The target is a DUF357 domain-containing protein from a Micrarchaeota archaeon.

Target sequence: MQKSRAEKSLKKLYSRIDDSKSLGHHSRYPDVFNLAMQYAGDAAYYFKKEDYFSSFGCSDYAYGLLDALLILEGKKGDFPE

Starting nanobody, numbered sequentially along the chain: QVQLQESGGGLVQSGGSLRLSCAASRNIISGLVLGWYRQAPGNQRELVASIDRDGITNYVDSVKGRFTISRDIAENTVYLQMNSLNPEDTAVYYCKGSYDVRDWSYSYWGKGTQVTVSS

In silico complex, binder last:
Amino acid sequence: MQKSRAEKSLKKLYSRIDDSKSLGHHSRYPDVFNLAMQYAGDAAYYFKKEDYFSSFGCSDYAYGLLDALLILEGKKGDFPE
Amino acid sequence: QVQLQESGGGLVQSGGSLRLSCAASRNIISGLVLGWYRQAPGNQRELVASIDRDGITNYVDSVKGRFTISRDIAENTVYLQMNSLNPEDTAVYYCKGSYDVRDWSYSYWGKGTQVTVSS
């Protein structure tokens, strides 16, 4: 149950990372992008350790950070979930 | 912004020791794969030692038994203890930190510190 939720969250996050990089967010918003990447790394690490609760929390937070960049630039509608 | 700053380089006689330090500007090293790299004139930058998030270390064969990588998470610092130095260890030493995210590595580099070993 928790594994399935954590896995789905990681897959969504990876897709959103691709979206964010294609828009150049890593250059324009380096502080936010780097923070999202820290949490993405933590999410993957906790998933590997079978700590799915922590993995989910980290991936959900990272996703939110990148989603906010889309909203800020008016791009949210171009990159649905 | 994350900044990595090396220190501890200098001139040392063959057979001597040096300890390099790399301080991060933010409290983040527990989430990074950390490494020391070196570049001698005319050569490509090469990995010397690494330590992953689990504390697992790896060394290039030429430094095994002589160099030790370690970290102090509380002090936000990674170290390279270099013993039994020889002239072939002369290089600029760089600190690197990276995130592993799927197939990507997102990394920070220090500016480097010179190590010179005289015969």

Every structure and effect described here is a computer prediction, not a measurement.

## Design 1: I28S

Q: The binder's Ile28, in CDR1, only grazes the target's Gln38. Is I28S likely to harm binding?

A: No, it is likely beneficial, and this becomes the parent sequence. Ser28 makes no steady contact, but the binder's Asn27 gains a hydrogen bond to target Gln38, and its Gln1 packs against Asn34. Binder Tyr106 trades a hydrogen bond to Asn34 for packing on Phe33. A smaller side chain may let the loop settle closer.

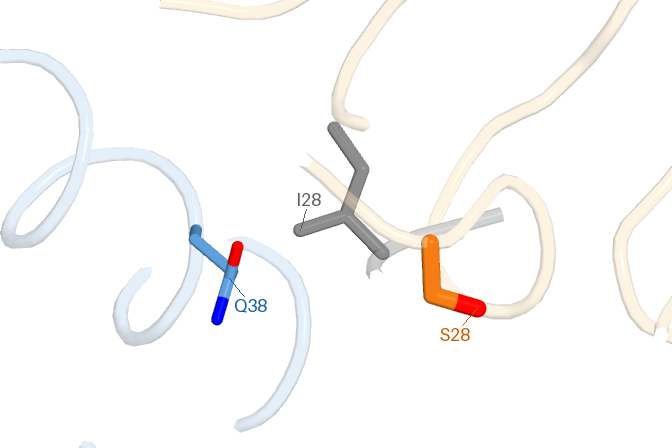
I28S near target Gln38, with the old side chain gray, the new one orange and target residues blue. Dashes in these pictures mark polar contacts in a single prediction; the text goes by what most predictions agree on, which may be fewer bonds.

## Design 2: R53F

Q: Arg53, in CDR2, forms a salt bridge with target Asp42, hydrogen-bonds to the Gly41 backbone and packs against Tyr45. Is the predicted effect of R53F enhancing, neutral or detrimental?

A: Strongly detrimental. The variant has no reliable pose. Phenylalanine can supply neither the charge nor the hydrogen bond, which probably explains the loss.

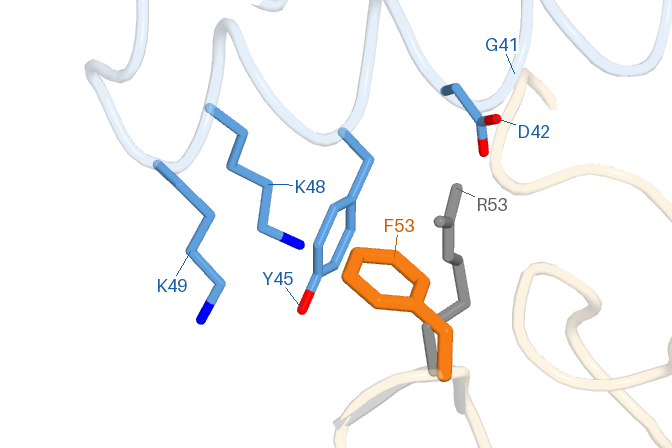
R53F overlaid on the parent's pose, near target Gly41, Asp42 and Tyr45.

## Design 3: S30K/Y99F/Y106F

Q: Ser30, in CDR1, has no steady contact. In CDR3, Tyr99 rests on target Met37 and Gln38, and Tyr106 on Phe33 and Met37. Does S30K/Y99F/Y106F improve predicted recognition?

A: No, recognition is essentially unaffected, so the parent stays. Lys30 finds no partner, Phe99 keeps both contacts and Phe106 keeps Phe33. Neither tyrosine hydroxyl appears essential.

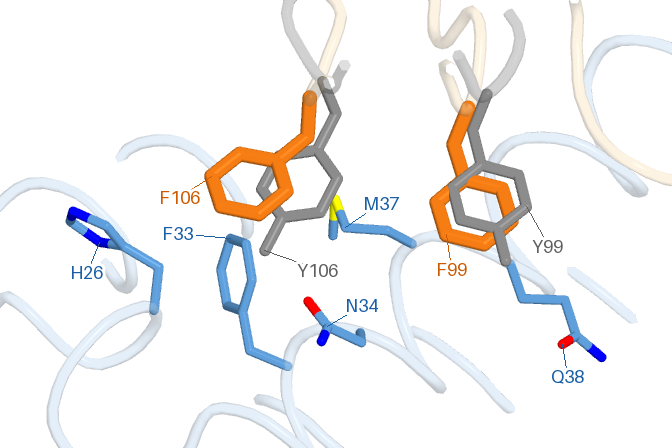
Y99F and Y106F near target Phe33, Met37 and Gln38.

## Design 4: R102E

Q: Arg102, in CDR3, lies against target Tyr14 and pairs with Asp18. Is R102E expected to hurt or help binding?

A: It hurts. Glu102 holds neither contact, and the binder's Gln1 stops packing on Asn34. The likely cause is the loss of a long, positive side chain that suits both an aromatic ring and a carboxylate.

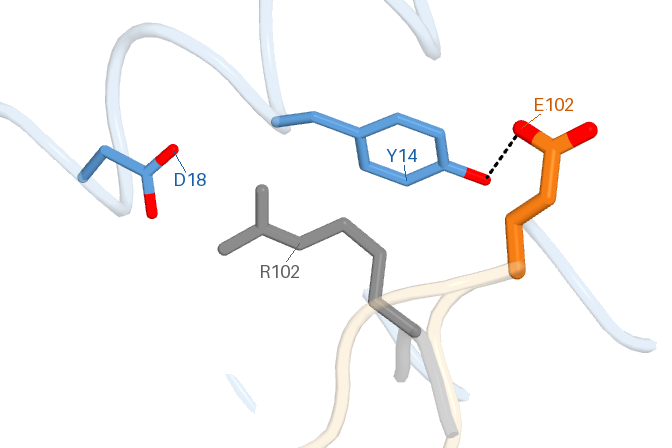
R102E near target Tyr14 and Asp18.

## Design 5: R53H/Y99H

Q: The binder's Arg53 engages target Gly41, Asp42 and Tyr45, while its Tyr99 covers Met37 and Gln38. Is R53H/Y99H predicted to be a stronger binder?

A: No, it is predicted to be far weaker, with no dependable pose. Short, mostly neutral histidine is probably a poor substitute for arginine beside Asp42, though either mutation could contribute.

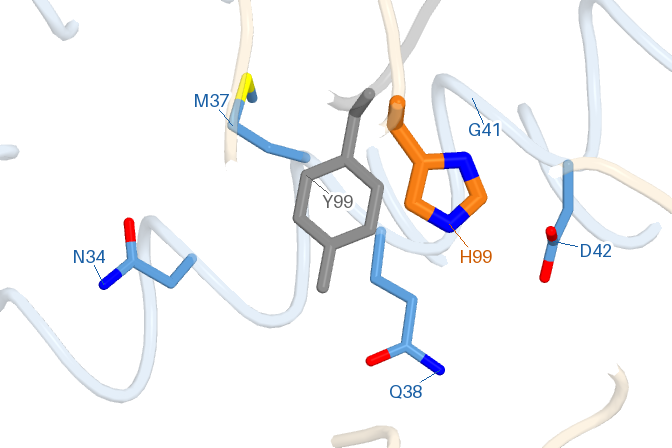
Y99H near target Met37 and Gln38.

## Design 6: Y99F

Q: The binder's Tyr99 packs against target Met37 and Gln38. Is Y99F alone likely to be harmful?

A: No, it is likely neutral and is not kept. Phe99 preserves both contacts, suggesting that the ring matters more than the hydroxyl. Elsewhere, binder Gln1 loses its packing on Asn34 and Asn27 its hydrogen bond to Gln38, at no evident cost.

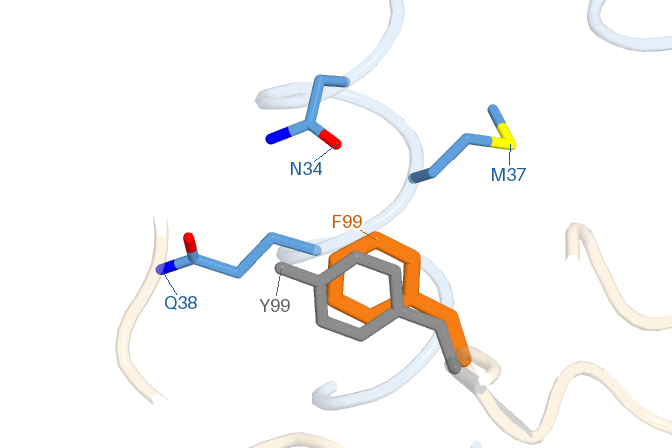
Y99F near target Asn34, Met37 and Gln38.

## Design 7: Y106F

Q: The binder's Tyr106 sits against target Phe33 and Met37. How does Y106F affect predicted affinity: enhancing, neutral or detrimental?

A: Neutral, leaving the parent unchanged. Phe106 retains these hydrophobic partners and also reaches target Lys21 and His26, but the extra contacts bring no clear gain.

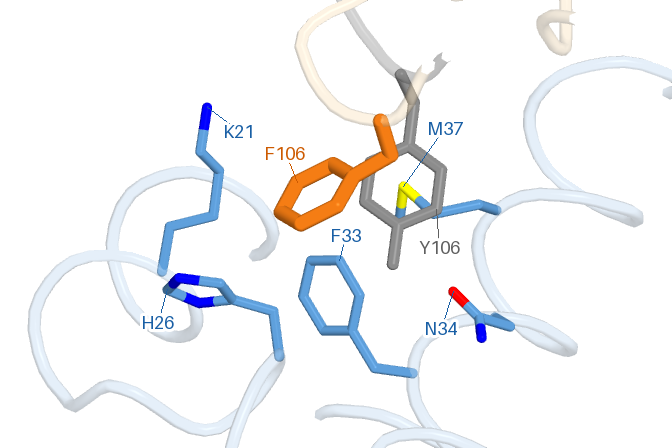
Y106F among target Lys21, His26, Phe33 and Met37.

## Design 8: S107D

Q: Ser107, in CDR3, has no lasting contact with the target. Is S107D expected to improve recognition?

A: No, predicted recognition is about the same, and the mutation is dropped. Asp107 also makes no steady contact, so its charge probably has little to act on.

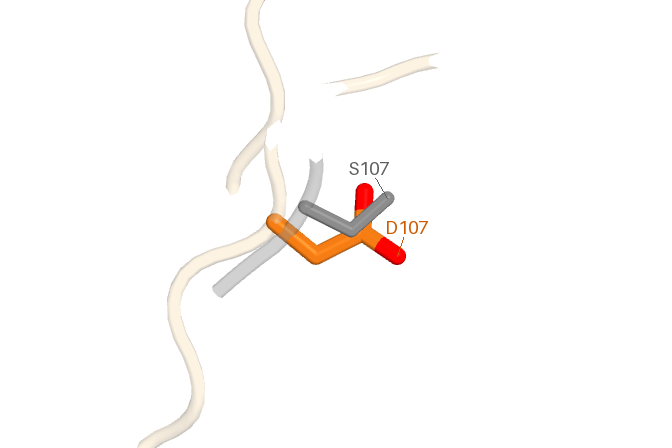
S107D, with no target residue close enough to draw.

## Design 9: Y99F/D100E/W104M

Q: In CDR3, Tyr99 packs on target Met37 and Gln38, Asp100 brushes Gly41 and Ala44, and Trp104 has no steady partner in this parent. Does Y99F/D100E/W104M hurt or help predicted binding?

A: It helps, and this becomes the parent sequence. Phe99 keeps its packing, Glu100 skims Gly41 and Met104 lightly touches Lys21. The binder's Gln1 and Ser28 gain backbone hydrogen bonds to Asp31 and Gln38, respectively. Its Arg53 swaps the Gly41 bond for packing on Asp42, and its Tyr106 leaves Phe33.

Y99F was neutral alone, so the benefit may come from the other mutations or from the combination.

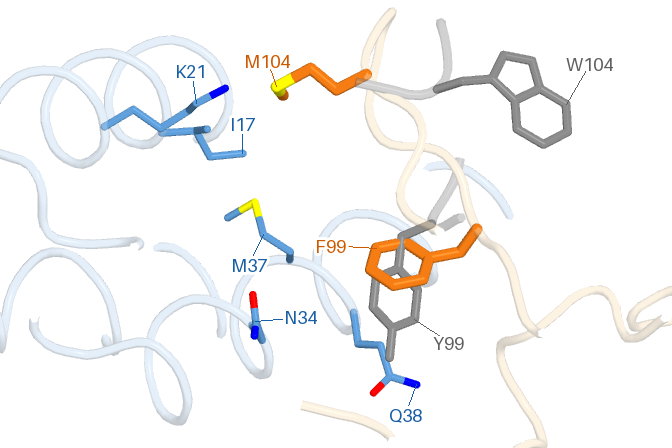
Y99F and W104M near target Lys21, Met37 and Gln38.

## Design 10: D54M/Y106R

Q: Asp54, in CDR2, packs against and hydrogen-bonds to target Tyr45, and forms a salt bridge with Lys49. The binder's Tyr106 rests on Met37. Is D54M/Y106R expected to bind more strongly?

A: No, predicted binding is much weaker, and no convincing pose emerges. Methionine removes the polar pairing, while arginine puts a charge beside a hydrophobic patch. Either could be responsible.

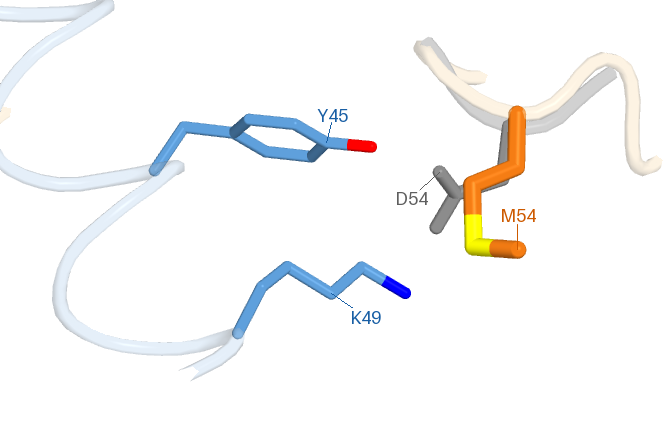
D54M overlaid on the parent's pose, near target Tyr45 and Lys49.

## Design 11: Y106F

Q: In the current parent, the binder's Tyr106 packs only on target Met37. Is Y106F likely to be harmful here?

A: No, it is likely beneficial and joins the parent sequence. Phe106 stays on Met37, while binder Arg53 stops packing on Asp42. These contacts do not explain the gain. The same mutation was neutral earlier, so its value seems to depend on the surrounding sequence.

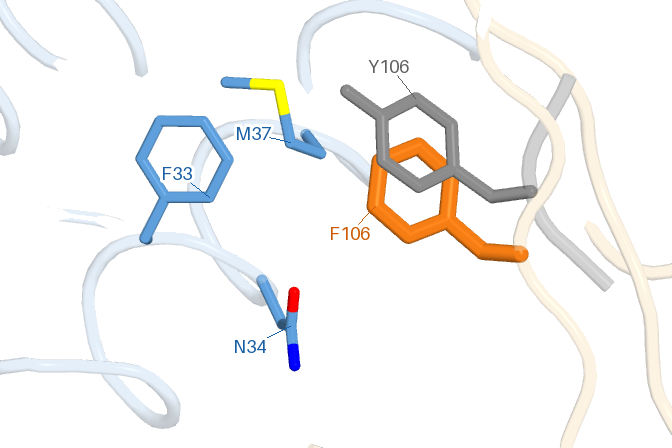
Y106F near target Phe33, Asn34 and Met37.

## Design 12: R53M/R102Q/Y108W

Q: The binder's Arg53 engages target Asp42 and Tyr45, and its Arg102 engages Asp18 and Tyr14. Tyr108, in CDR3, grazes Asn34. Is R53M/R102Q/Y108W predicted to be enhancing, neutral or detrimental?

A: Severely detrimental, with no trustworthy pose. Removing both arginine salt bridges is a plausible cause, although the effect of Trp108 cannot be separated out.

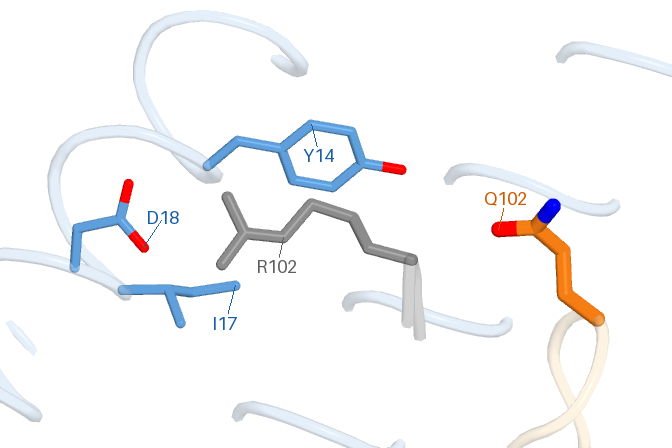
R102Q overlaid on the parent's pose, near target Tyr14, Ile17 and Asp18.

## Design 13: R26L/V33T

Q: In CDR1, Arg26 now only brushes target Asp31, and Val33 has no steady contact. Does R26L/V33T improve predicted recognition?

A: Yes, recognition improves, and both mutations are carried forward. Neither new residue holds a steady contact, and binder Asp54 loses its salt bridge to Lys49. The contacts leave the improvement unexplained, but that bridge appears dispensable.

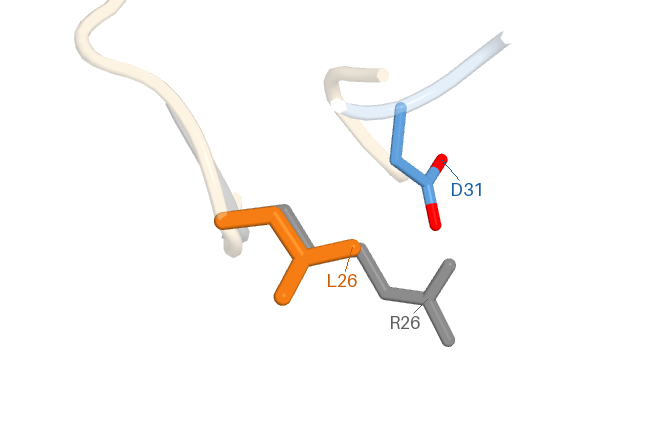
R26L near target Asp31.

## Design 14: R102S

Q: The binder's Arg102 pairs with target Asp18, packs on Tyr14 and now also hydrogen-bonds to the Tyr14 backbone. Is R102S predicted to hurt or help binding?

A: It hurts. Ser102 loses all these contacts, and new packing of binder Val101 on Gly41 does not compensate. Since neutral serine and acidic glutamate both do worse, the missing arginine is probably the main problem.

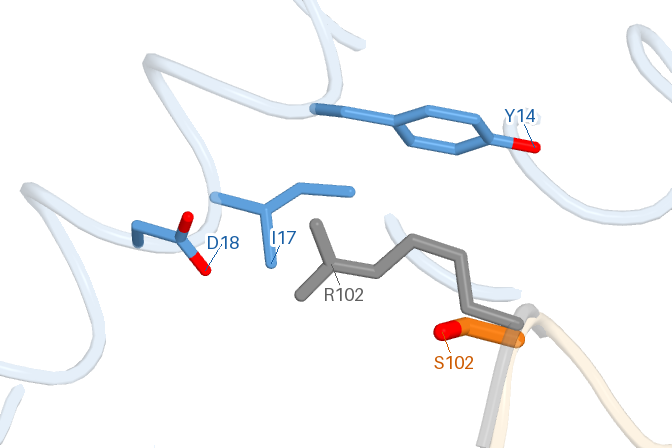
R102S near target Tyr14, Ile17 and Asp18.

## Design 15: S28T/F99I

Q: The binder's Ser28 makes a backbone hydrogen bond to target Gln38, and its Phe99 lies on Met37 and Gln38. Is S28T/F99I a stronger binder in the prediction?

A: No, it is predicted to be much weaker, although both new residues keep those contacts. Binder Gln1 lets go of Asn34, and Arg102 loses its Tyr14 hydrogen bond. Meanwhile, Arg53 regains its Gly41 bond and Asp42 packing, and Asp54 its Lys49 bridge.

Branched isoleucine may fit less well than a flat ring, or threonine may crowd CDR1. The contacts do not settle which.

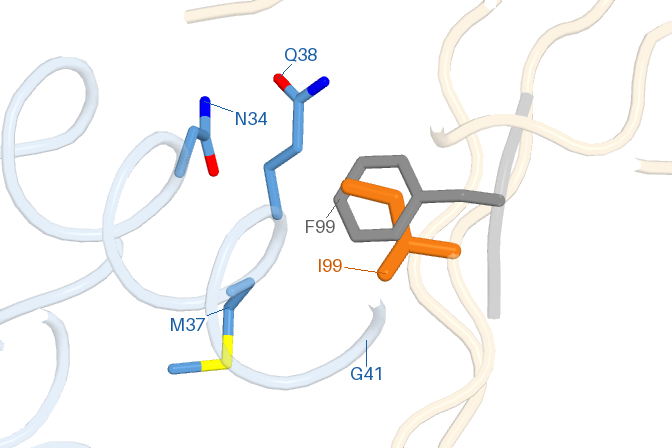
F99I near target Asn34, Met37, Gln38 and Gly41.

## Design 16: L32I/F99R/V101R

Q: Leu32, in CDR1, skims target Gln38. In CDR3, Phe99 packs on Met37 and Gln38, and Val101 on Ala40. Is L32I/F99R/V101R likely to harm binding?

A: Yes, it is likely very harmful, and no credible pose is found. Two long, charged side chains may fit poorly where nonpolar ones lay against the helix, but no single mutation can be blamed.

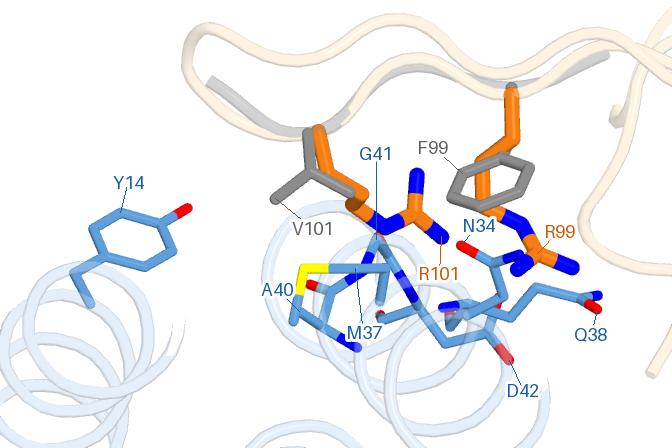
F99R and V101R overlaid on the parent's pose, near target Met37, Gln38 and Ala40.

## What the target wants

The best design is Design 13, which carries R26L/I28S/V33T/Y99F/D100E/W104M/Y106F. It has a confidently modelled interface and is predicted to bind far better than the starting nanobody.

Final sequence: QVQLQESGGGLVQSGGSLRLSCAASLNSISGLTLGWYRQAPGNQRELVASIDRDGITNYVDSVKGRFTISRDIAENTVYLQMNSLNPEDTAVYYCKGSFEVRDMSFSYWGKGTQVTVSS

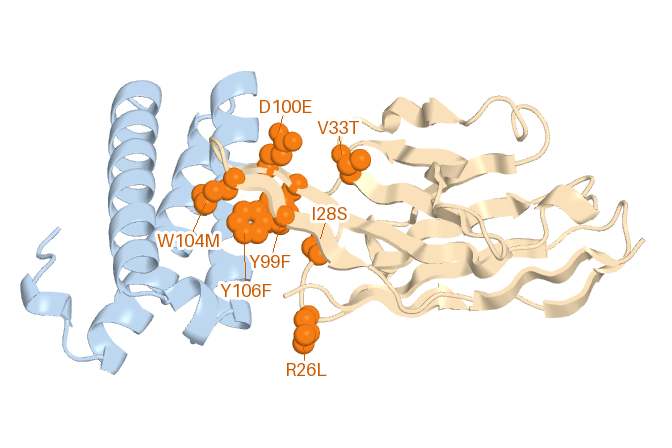
The final complex, with the target pale blue, the binder pale orange and side chains that differ from the start as orange spheres.

The predictions most clearly favor two binder arginines, each meeting an aspartate and a tyrosine on the target: Arg53 at Asp42 and Tyr45, and Arg102 at Asp18 and Tyr14. Every design that replaces either does worse.

Between them, the predictions favor aromatic rings at binder positions 99 and 106, against target Met37. Phenylalanine serves at both. Small, nonpolar Val101 covers target Ala40, and Met104 rests on Lys21, though neither position is tested alone.

Polar contacts complete the modelled interface. Binder Gln1 meets target Asp31 and Asn34, Asp54 bonds to Tyr45, and Asn27 and the Ser28 backbone hold Gln38. At position 28, serine is preferred to isoleucine.

Above all, the predictions argue for keeping both arginines. With less certainty, because the mutations come in groups, they also argue against losing Asp54, putting a non-aromatic side chain or histidine at 99, and placing arginine at 101 or 106.